Reading a minibinder interface, one round at a time

A tryptophan on one of the target's strands offers its broad indole ring to an approaching protein, in a site that also includes a histidine, a serine and several aliphatic side chains. The target is a bacterial RES domain-containing protein, and the binder is a 64-residue minibinder.

Target sequence: MILFRHGDRRYPFFWEQPAQPIGRWHGTDEGPVQYLADTSHGAWAEYLRHEEIVDEVDLAGVERAFWAIEVDVDDLKPAALPYAVMTGDQDTYEQCRSEARHLRDDGSPGFTAPSAALVNDGATGHRVDGGIHDGPPRDGVNYILFGRWPEAVGWTVVDRGRPPVRLLPRVRHFST

Starting binder: MTKEVKAKIFGVDKKTGKTRDYPFTYEAPEDITEQEAKIISVETSEEEFGFPKNVRLIGVSVEL

The predicted pose of the binder on its target:
Amino acid sequence: MILFRHGDRRYPFFWEQPAQPIGRWHGTDEGPVQYLADTSHGAWAEYLRHEEIVDEVDLAGVERAFWAIEVDVDDLKPAALPYAVMTGDQDTYEQCRSEARHLRDDGSPGFTAPSAALVNDGATGHRVDGGIHDGPPRDGVNYILFGRWPEAVGWTVVDRGRPPVRLLPRVRHFST
Amino acid sequence: MTKEVKAKIFGVDKKTGKTRDYPFTYEAPEDITEQEAKIISVETSEEEFGFPKNVRLIGVSVEL
């Protein structure tokens, strides 16, 4: 399948070392863990949430590589946590990390989870009907992959991309 | 307001190694950027053409 990720233009699209900035599904030195979105909006929403970008004026300086990544992930199961925990604020992160450790220690290659960065029904696909139109709204899906994935093939769709302005209202931001 | 985007997806047939082109068009907001159009076009190609089962995506071009 094709999944999406934003990144720093100077670095590869995947992490290779245990030392990685901590996230929802991994703690200090628990990398490498790869975070992929099923939609381009889901990938961009991760950036907007993490950088706390809510205003159009703050988009003008963004220059992120945007990757399309071919991976074989057909057998991944969803994480067994409540939706509110998987999509919550930073106070839900340790419970998520605990579940990810359990799955990794059991030998799972990865798992799926709802996008925490997109609001409910914040993802759309596309359909063809006299051109391309928005598909029905649905929740975004993140693919969380443990370890290195040397068989994954990525290419840069854009080298200095930025999130679309129309995505700003669809981001689930952290509470104050 | 909308405008027509003319997109072309470039792929490599995984079995033969030969390049194939997949042209298509769609309506988009008038203020769509080239980079946004490229990303949408790539994302749409998986659903529209059944990529990447037999074809590896290698590029995209758009005309706004």

All structures and effects on binding described here are computed, not measured. Each round makes substitutions in the reference, meaning the best design so far, and is judged against it. The binder starts with a helix lying along the target, assisted by its second and third strands.

1. Is there reason to worry that I32L will wreck predicted binding? Result: No, it is predicted to enhance it. Ile32, in a binder loop, has no steady target contact, whereas leucine grazes the target's Ile132 and Arg166. The binder's Tyr26 also gains packing against target Val128, so the benefit may be partly indirect. I32L enters the reference.

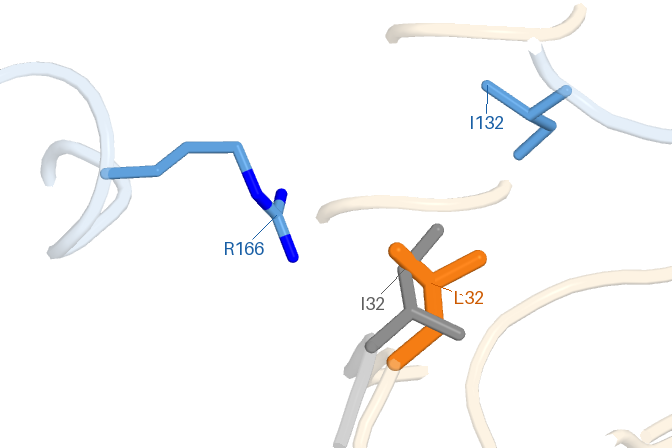
I32L is shown near Ile132 and Arg166, with the old side chain gray, the new one orange and target residues blue. In every panel, a dashed line is a polar contact in that particular model; the text follows the consensus of the predictions, so the two can differ.

2. Claim: E36G/E43A is a better predicted binder than the reference. Agree or disagree? Result: Disagree; it is predicted to bind worse, and no reliable pose emerges. In the reference helix, Glu36 forms a salt bridge with target Arg166, while Glu43 packs against Phe4 and Ser40 and hydrogen-bonds to His126 and to Ser40's side chain and backbone. Neither replacement can supply those polar interactions, and glycine may loosen the helix, but their effects cannot be separated. The pair is dropped.

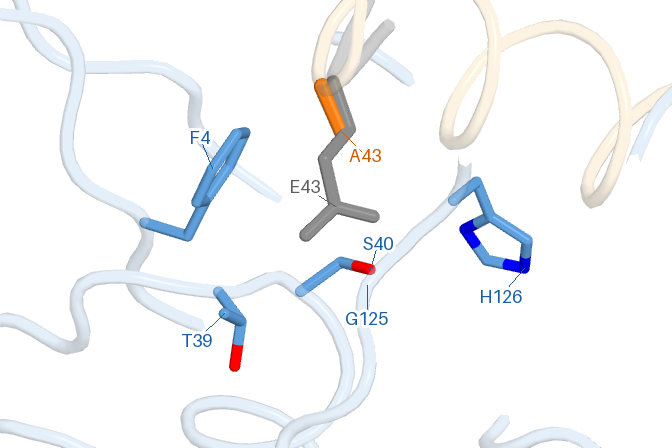
E43A is shown with target Phe4, Ser40 and His126.

3. With T44V, would the binder be expected to hold the target more firmly? Result: Yes, more firmly in the model. In the reference, the helix residue Thr44 packs against target Val128; valine rests on His126 as well. Exchanging a hydroxyl for a methyl keeps the size and probably suits these neighbors better. T44V is carried forward.

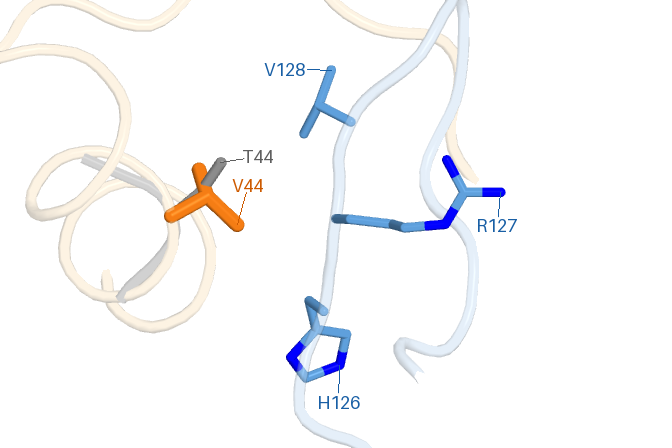
T44V is shown with target His126, Arg127 and Val128.

4. Should I39A be considered a predicted gain-of-binding variant? Result: No, it suffers a large predicted loss. Ile39 reaches from the binder helix to the target's Trp44, Phe66 and Val157, whereas alanine only brushes Ser40, Phe66 and Val157. Binder Val42 picks up Phe4, but Lys38 loses its packing on Val158 and Gln35 a hydrogen bond to Arg160's backbone. A methyl group appears too small for this hydrophobic patch, and Ile39 stays.

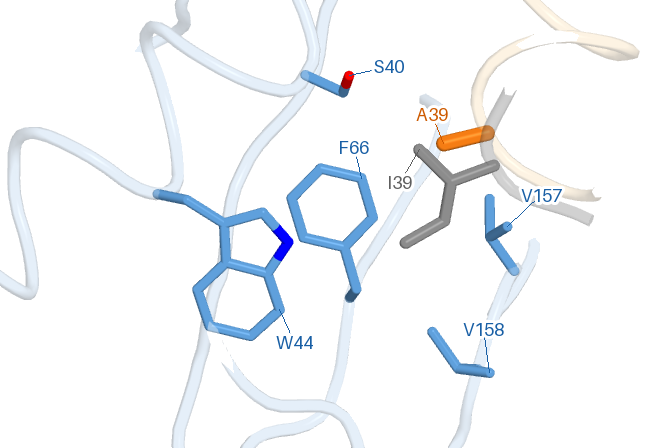
I39A is shown with target Trp44, Phe66 and Val157.

5. Should L57V be prioritized when choosing binders to make? Result: Yes; predicted binding rises. On the binder's third strand, both leucine and valine pack against target Ile2 and Trp155, but the valine variant adds a backbone hydrogen bond to Trp155. Valine's preference for strands may help align the backbone. L57V is kept.

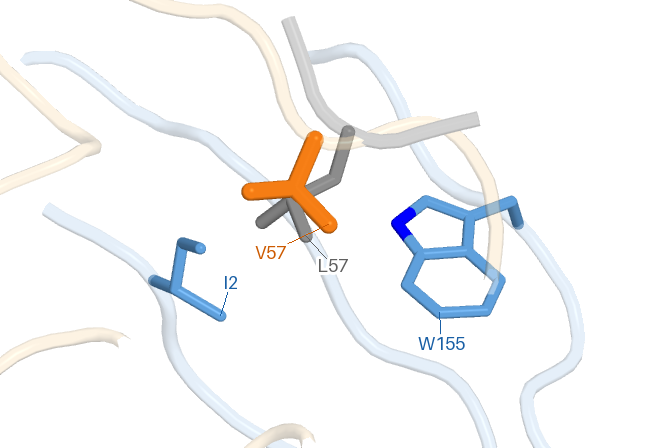
L57V is shown with target Ile2 and Trp155.

6. True or false: K14N/E43S would boost predicted affinity? Result: False; predicted affinity falls sharply, and the binder cannot be placed with confidence. Asparagine lacks the charge that lets Lys14, in a binder loop, pair with target Glu70. Serine is probably too short to reproduce Glu43's bonds to Ser40 and His126. Either could contribute, and both are discarded.

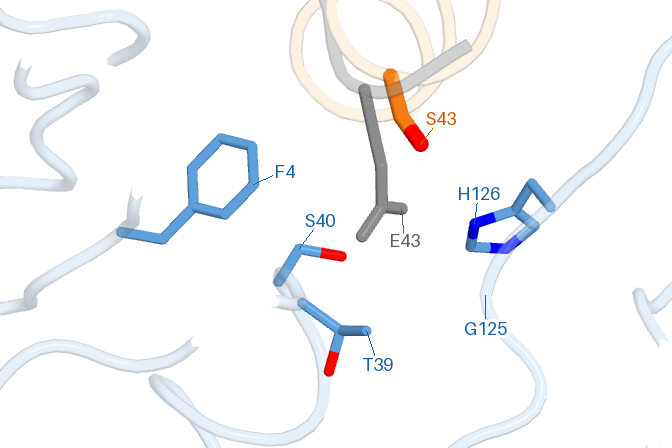
E43S is shown with target Phe4, Ser40 and His126, the variant laid onto the earlier design's pose.

7. Might A28E damage predicted binding? Result: Yes, it is predicted to worsen greatly. Ala28, on the binder's second strand, lightly touches target Ile132; glutamate finds no steady partner. Its neighbor Glu27 loses its backbone hydrogen bonds to Gly130 and Ile132, and Tyr26 leaves Val128. A larger, charged side chain seems to disturb the strand pairing, despite new packing by binder Val44 and Glu48. Ala28 stays.

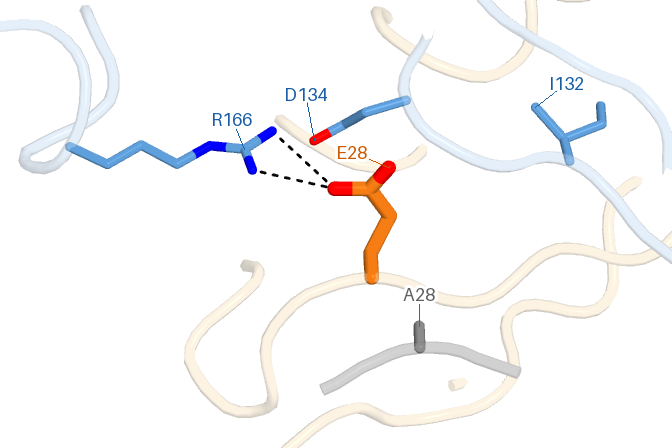
A28E is shown with target Ile132, Asp134 and Arg166.

8. Claim: Y26L outdoes the reference in predicted binding. Agree or disagree? Result: Disagree; it is predicted to bind far worse. From the second strand, Tyr26 covers the target's Val128, Gly131 and Ile132, but leucine reaches only Ile132. Binder Glu27 loses its backbone bond to Gly130 and Val57 its packing on Ile2, although Glu48 gains Val128. The flat ring probably helps seat the strand, and it is retained.

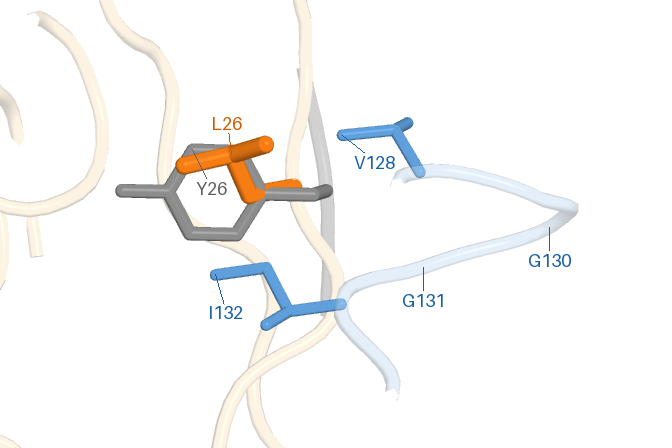
Y26L is shown with target Val128, Gly131 and Ile132.

9. Would K18E/T25S give a firmer predicted hold on the target? Result: Yes, the modelled hold is firmer. Both positions lie on the binder's second strand. Residue 18 has no steady target contact before or after, and residue 25 skims Val128 either way. Elsewhere, binder Glu46 gains packing on Ile2 while Gln35 loses Gly161. These contacts do not clearly explain the gain, and the pair is carried forward together.

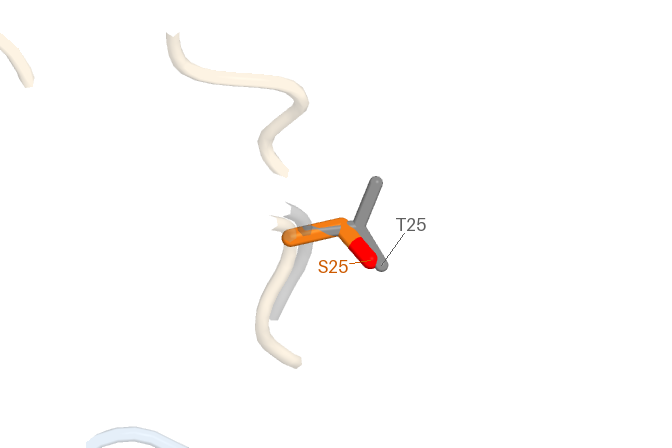
T25S is shown, with no target residue close enough to be drawn.

10. Does G11A/K15D count as a predicted gain-of-binding variant? Result: Yes, it gains binding in the model. Neither position 11, on the binder's first strand, nor position 15, in a loop, steadily contacts the target in either design. Binder Lys53 gains a salt bridge with Asp74 and Arg56 packs against Glu70, while Val57 loses its packing on Trp155. A stiffer strand or the altered charge might act indirectly, but neither is tested alone. Both join the reference.

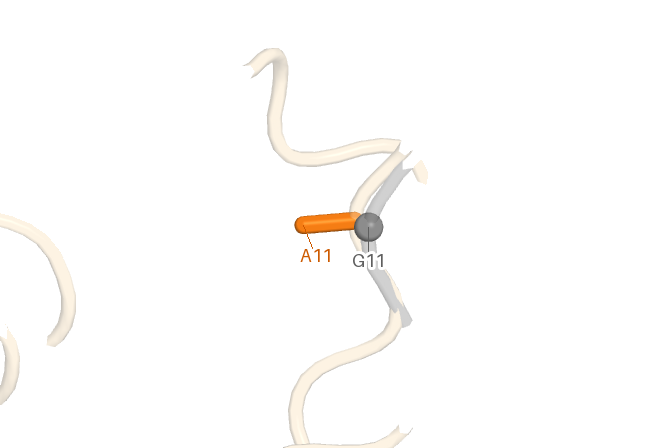
G11A is shown, with no target residue near enough to appear.

11. Does E43L deserve priority among binders to make? Result: No; predicted binding falls steeply, with no dependable pose. Leucine offers bulk that might pack against target Phe4, but its side chain cannot accept hydrogen bonds from Ser40 or His126. This substitution isolates position 43, and suggests that the carboxylate anchors the binder helix. Glu43 stays.

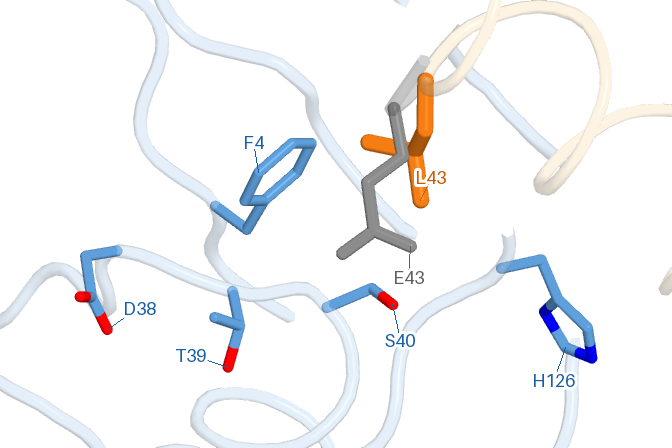
E43L is shown with target Phe4, Ser40 and His126.

12. True or false: E27S/V44L would raise predicted affinity? Result: False; predicted affinity goes down. Binder Ser27 keeps the backbone bond to target Ile132 but loses the one to Gly130, while Leu44 packs on His126 and Val128 as valine does. Binder Tyr26 loses Gly131 and Glu43 its bond to His126, though Val42 and Val57 gain packing. Serine may loosen the strand, or leucine may crowd His126. Neither is kept.

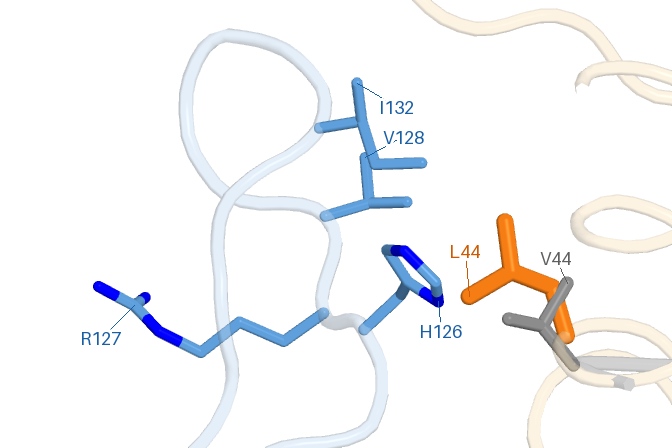
V44L is shown with target His126, Val128 and Ile132.

13. Should we fear that E48M spoils predicted binding? Result: No, it seems to leave predicted binding alone. Glu48, on the binder helix, just grazes target Val128, and methionine packs against it properly. The extra hydrophobic contact brings no clear benefit, perhaps because it is peripheral. The reference stands.

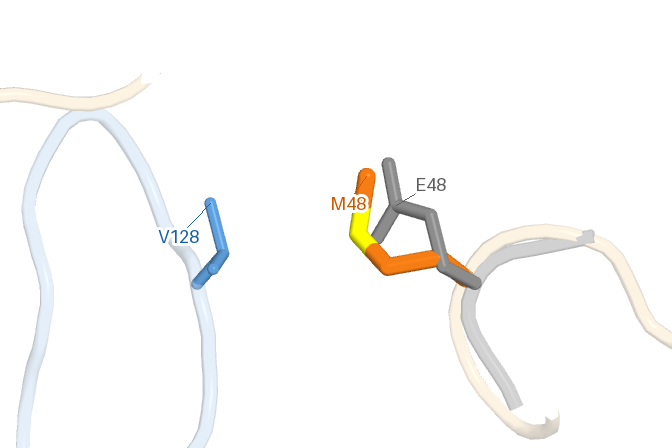
E48M is shown with target Val128.

14. Claim: E27Q/E43H is predicted to bind better than the reference. Agree or disagree? Result: Disagree; it is predicted to bind much worse, and its placement is uncertain. Binder Glu27 bonds to the target through its backbone, which glutamine could in principle also do. Histidine can form hydrogen bonds, but differs in shape and charge from Glu43. Given round 11, position 43 is the likelier cause, though this pair cannot prove it. Both are dropped.

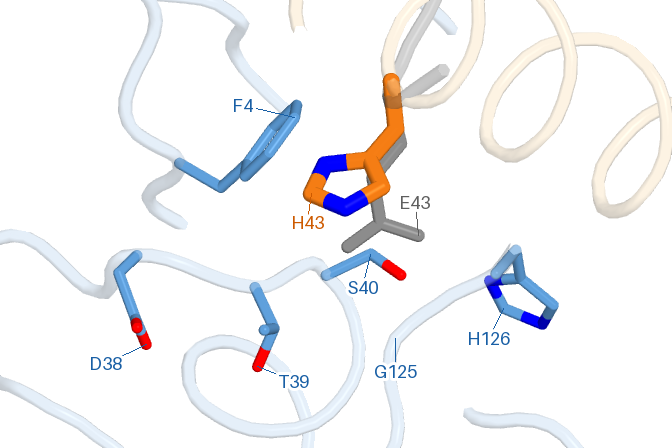
E43H, laid onto the earlier design's pose, is shown with target Phe4, Ser40 and His126.

15. With L32F/E48R, would the modelled binder hold on more firmly? Result: No, about as firmly as before in the model. Loop position 32 still only brushes target Arg166, and helix position 48 only brushes Val128. Neither the ring nor the reversed charge finds a new partner, and the reference is unchanged.

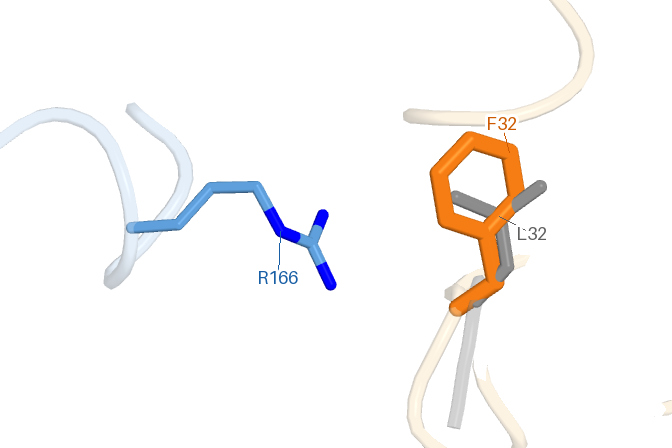
L32F is shown with target Arg166.

16. Is I58T a predicted gain-of-binding variant? Result: No, the predicted effect is neutral. On the binder's third strand, isoleucine and threonine both make only glancing contact with target Trp155, so there is probably little packing to lose. Ile58 remains.

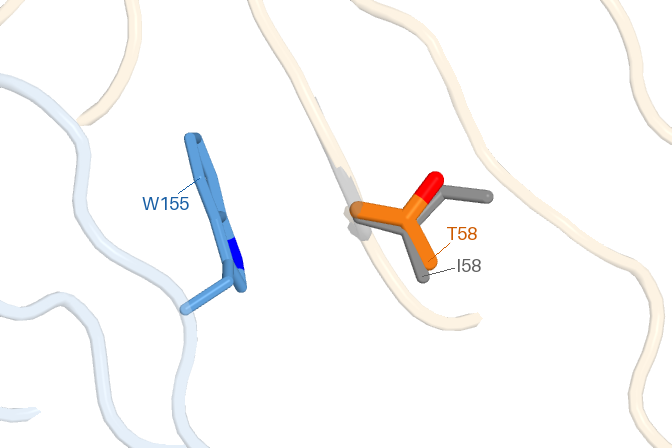
I58T is shown with target Trp155.

17. Should F24L move up the queue of binders to make? Result: No particular reason; predicted binding is about unchanged. Phe24, on the binder's second strand, lightly touches target Val128, while leucine packs against it. Unlike position 26, this one seems not to need a ring. F24L is not adopted.

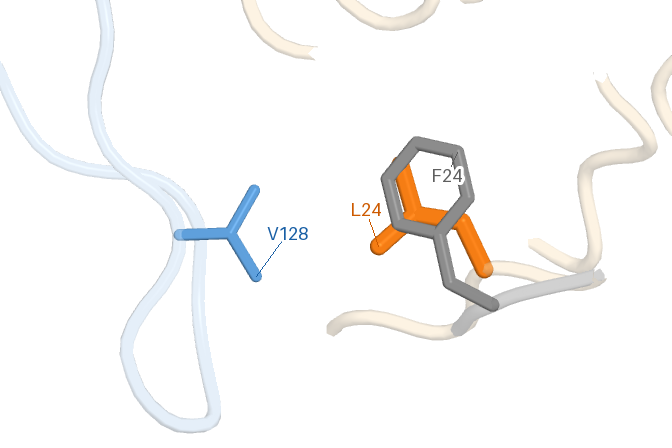
F24L is shown with target Val128.

18. True or false: F24K/E27I would increase predicted affinity? Result: False; predicted affinity stays level. Binder Lys24 packs on target Val128, presumably through its hydrocarbon stem, and Ile27 preserves the backbone bonds to Gly130 and Ile132. Binder Glu48 and Val57 gain packing, while Tyr26 loses Gly131 and Lys53 its salt bridge with Asp74. The strand pairing apparently does not require glutamate. The reference stands.

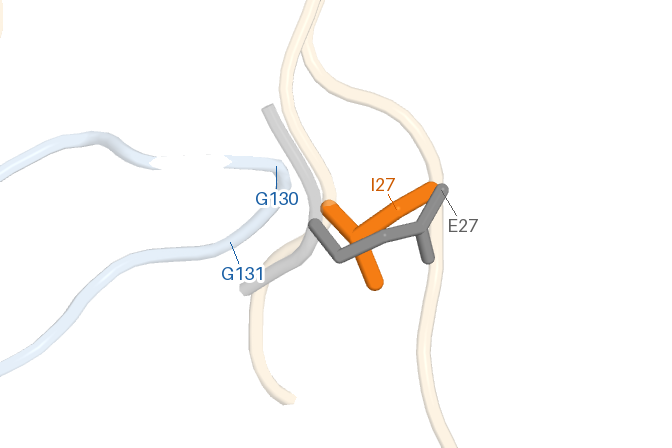
E27I is shown with target Gly130 and Gly131.

19. Is Q35I a threat to predicted binding? Result: No, predicted binding stays about the same. Gln35, on the binder helix, packs against target Val158 and hydrogen-bonds to Arg162's backbone. Isoleucine gives up that bond but packs on both Val158 and Gly161, and binder Ile39 gains contact with Trp44. Added packing may offset the lost bond. Gln35 remains.

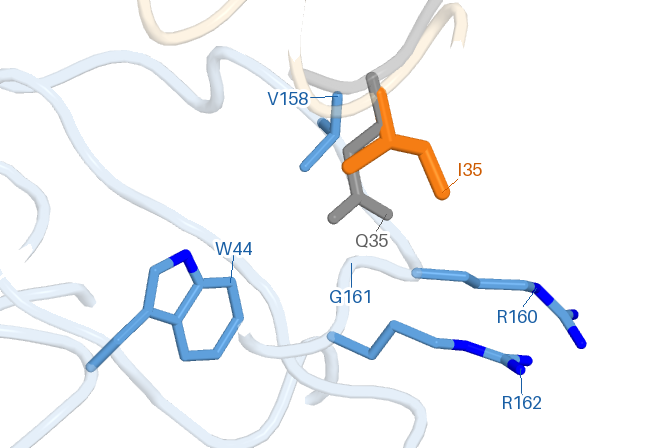
Q35I is shown with target Val158, Gly161 and Arg162.

The best design overall is the reference from round 10, carrying G11A/K15D/K18E/T25S/I32L/T44V/L57V. It is predicted to bind far better than the starting binder, and its interface is modelled with confidence.

Final binder: MTKEVKAKIFAVDKDTGETRDYPFSYEAPEDLTEQEAKIISVEVSEEEFGFPKNVRVIGVSVEL

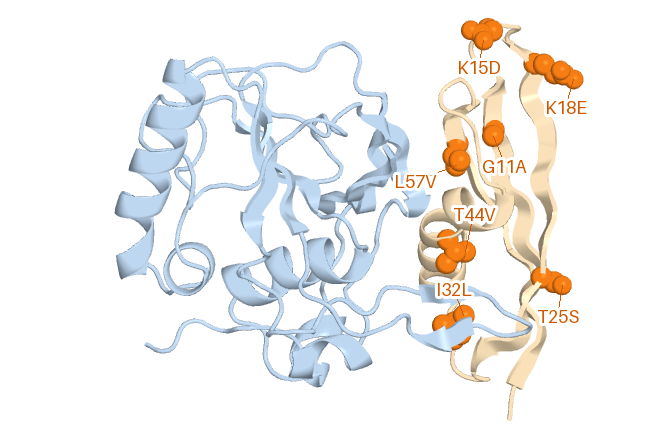
The final complex is shown with the target pale blue, the binder pale orange and the side chains that differ from the start as orange spheres.

For this target, the predictions favor a helix with glutamate at binder position 43, hydrogen-bonded to target Ser40 and His126; every variant replacing it lacks a reliable pose. Around that anchor they favor a bulky hydrophobic residue such as isoleucine at 39, against target Phe66 and Val157, and a compact valine at 44, against His126 and Val128.

On the second strand, they favor tyrosine at 26 across target Val128, Gly131 and Ile132, a backbone at 27 paired with Gly130 and Ile132, and a small residue at 28. Valine suits position 57, where it meets target Ile2 and bonds to Trp155's backbone, and leucine is preferred to isoleucine at 32. Salt bridges from binder Lys14 and Arg56 to Glu70, Glu36 to Arg166, and Lys53 to Asp74 complete the modelled interface, though none is tested alone.

Binder positions 24, 35, 48 and 58 tolerate the changes tried, without a predicted gain. The predictions argue against replacing Glu43, shrinking Ile39, trading Tyr26's ring for leucine, or putting a long, charged side chain at 28.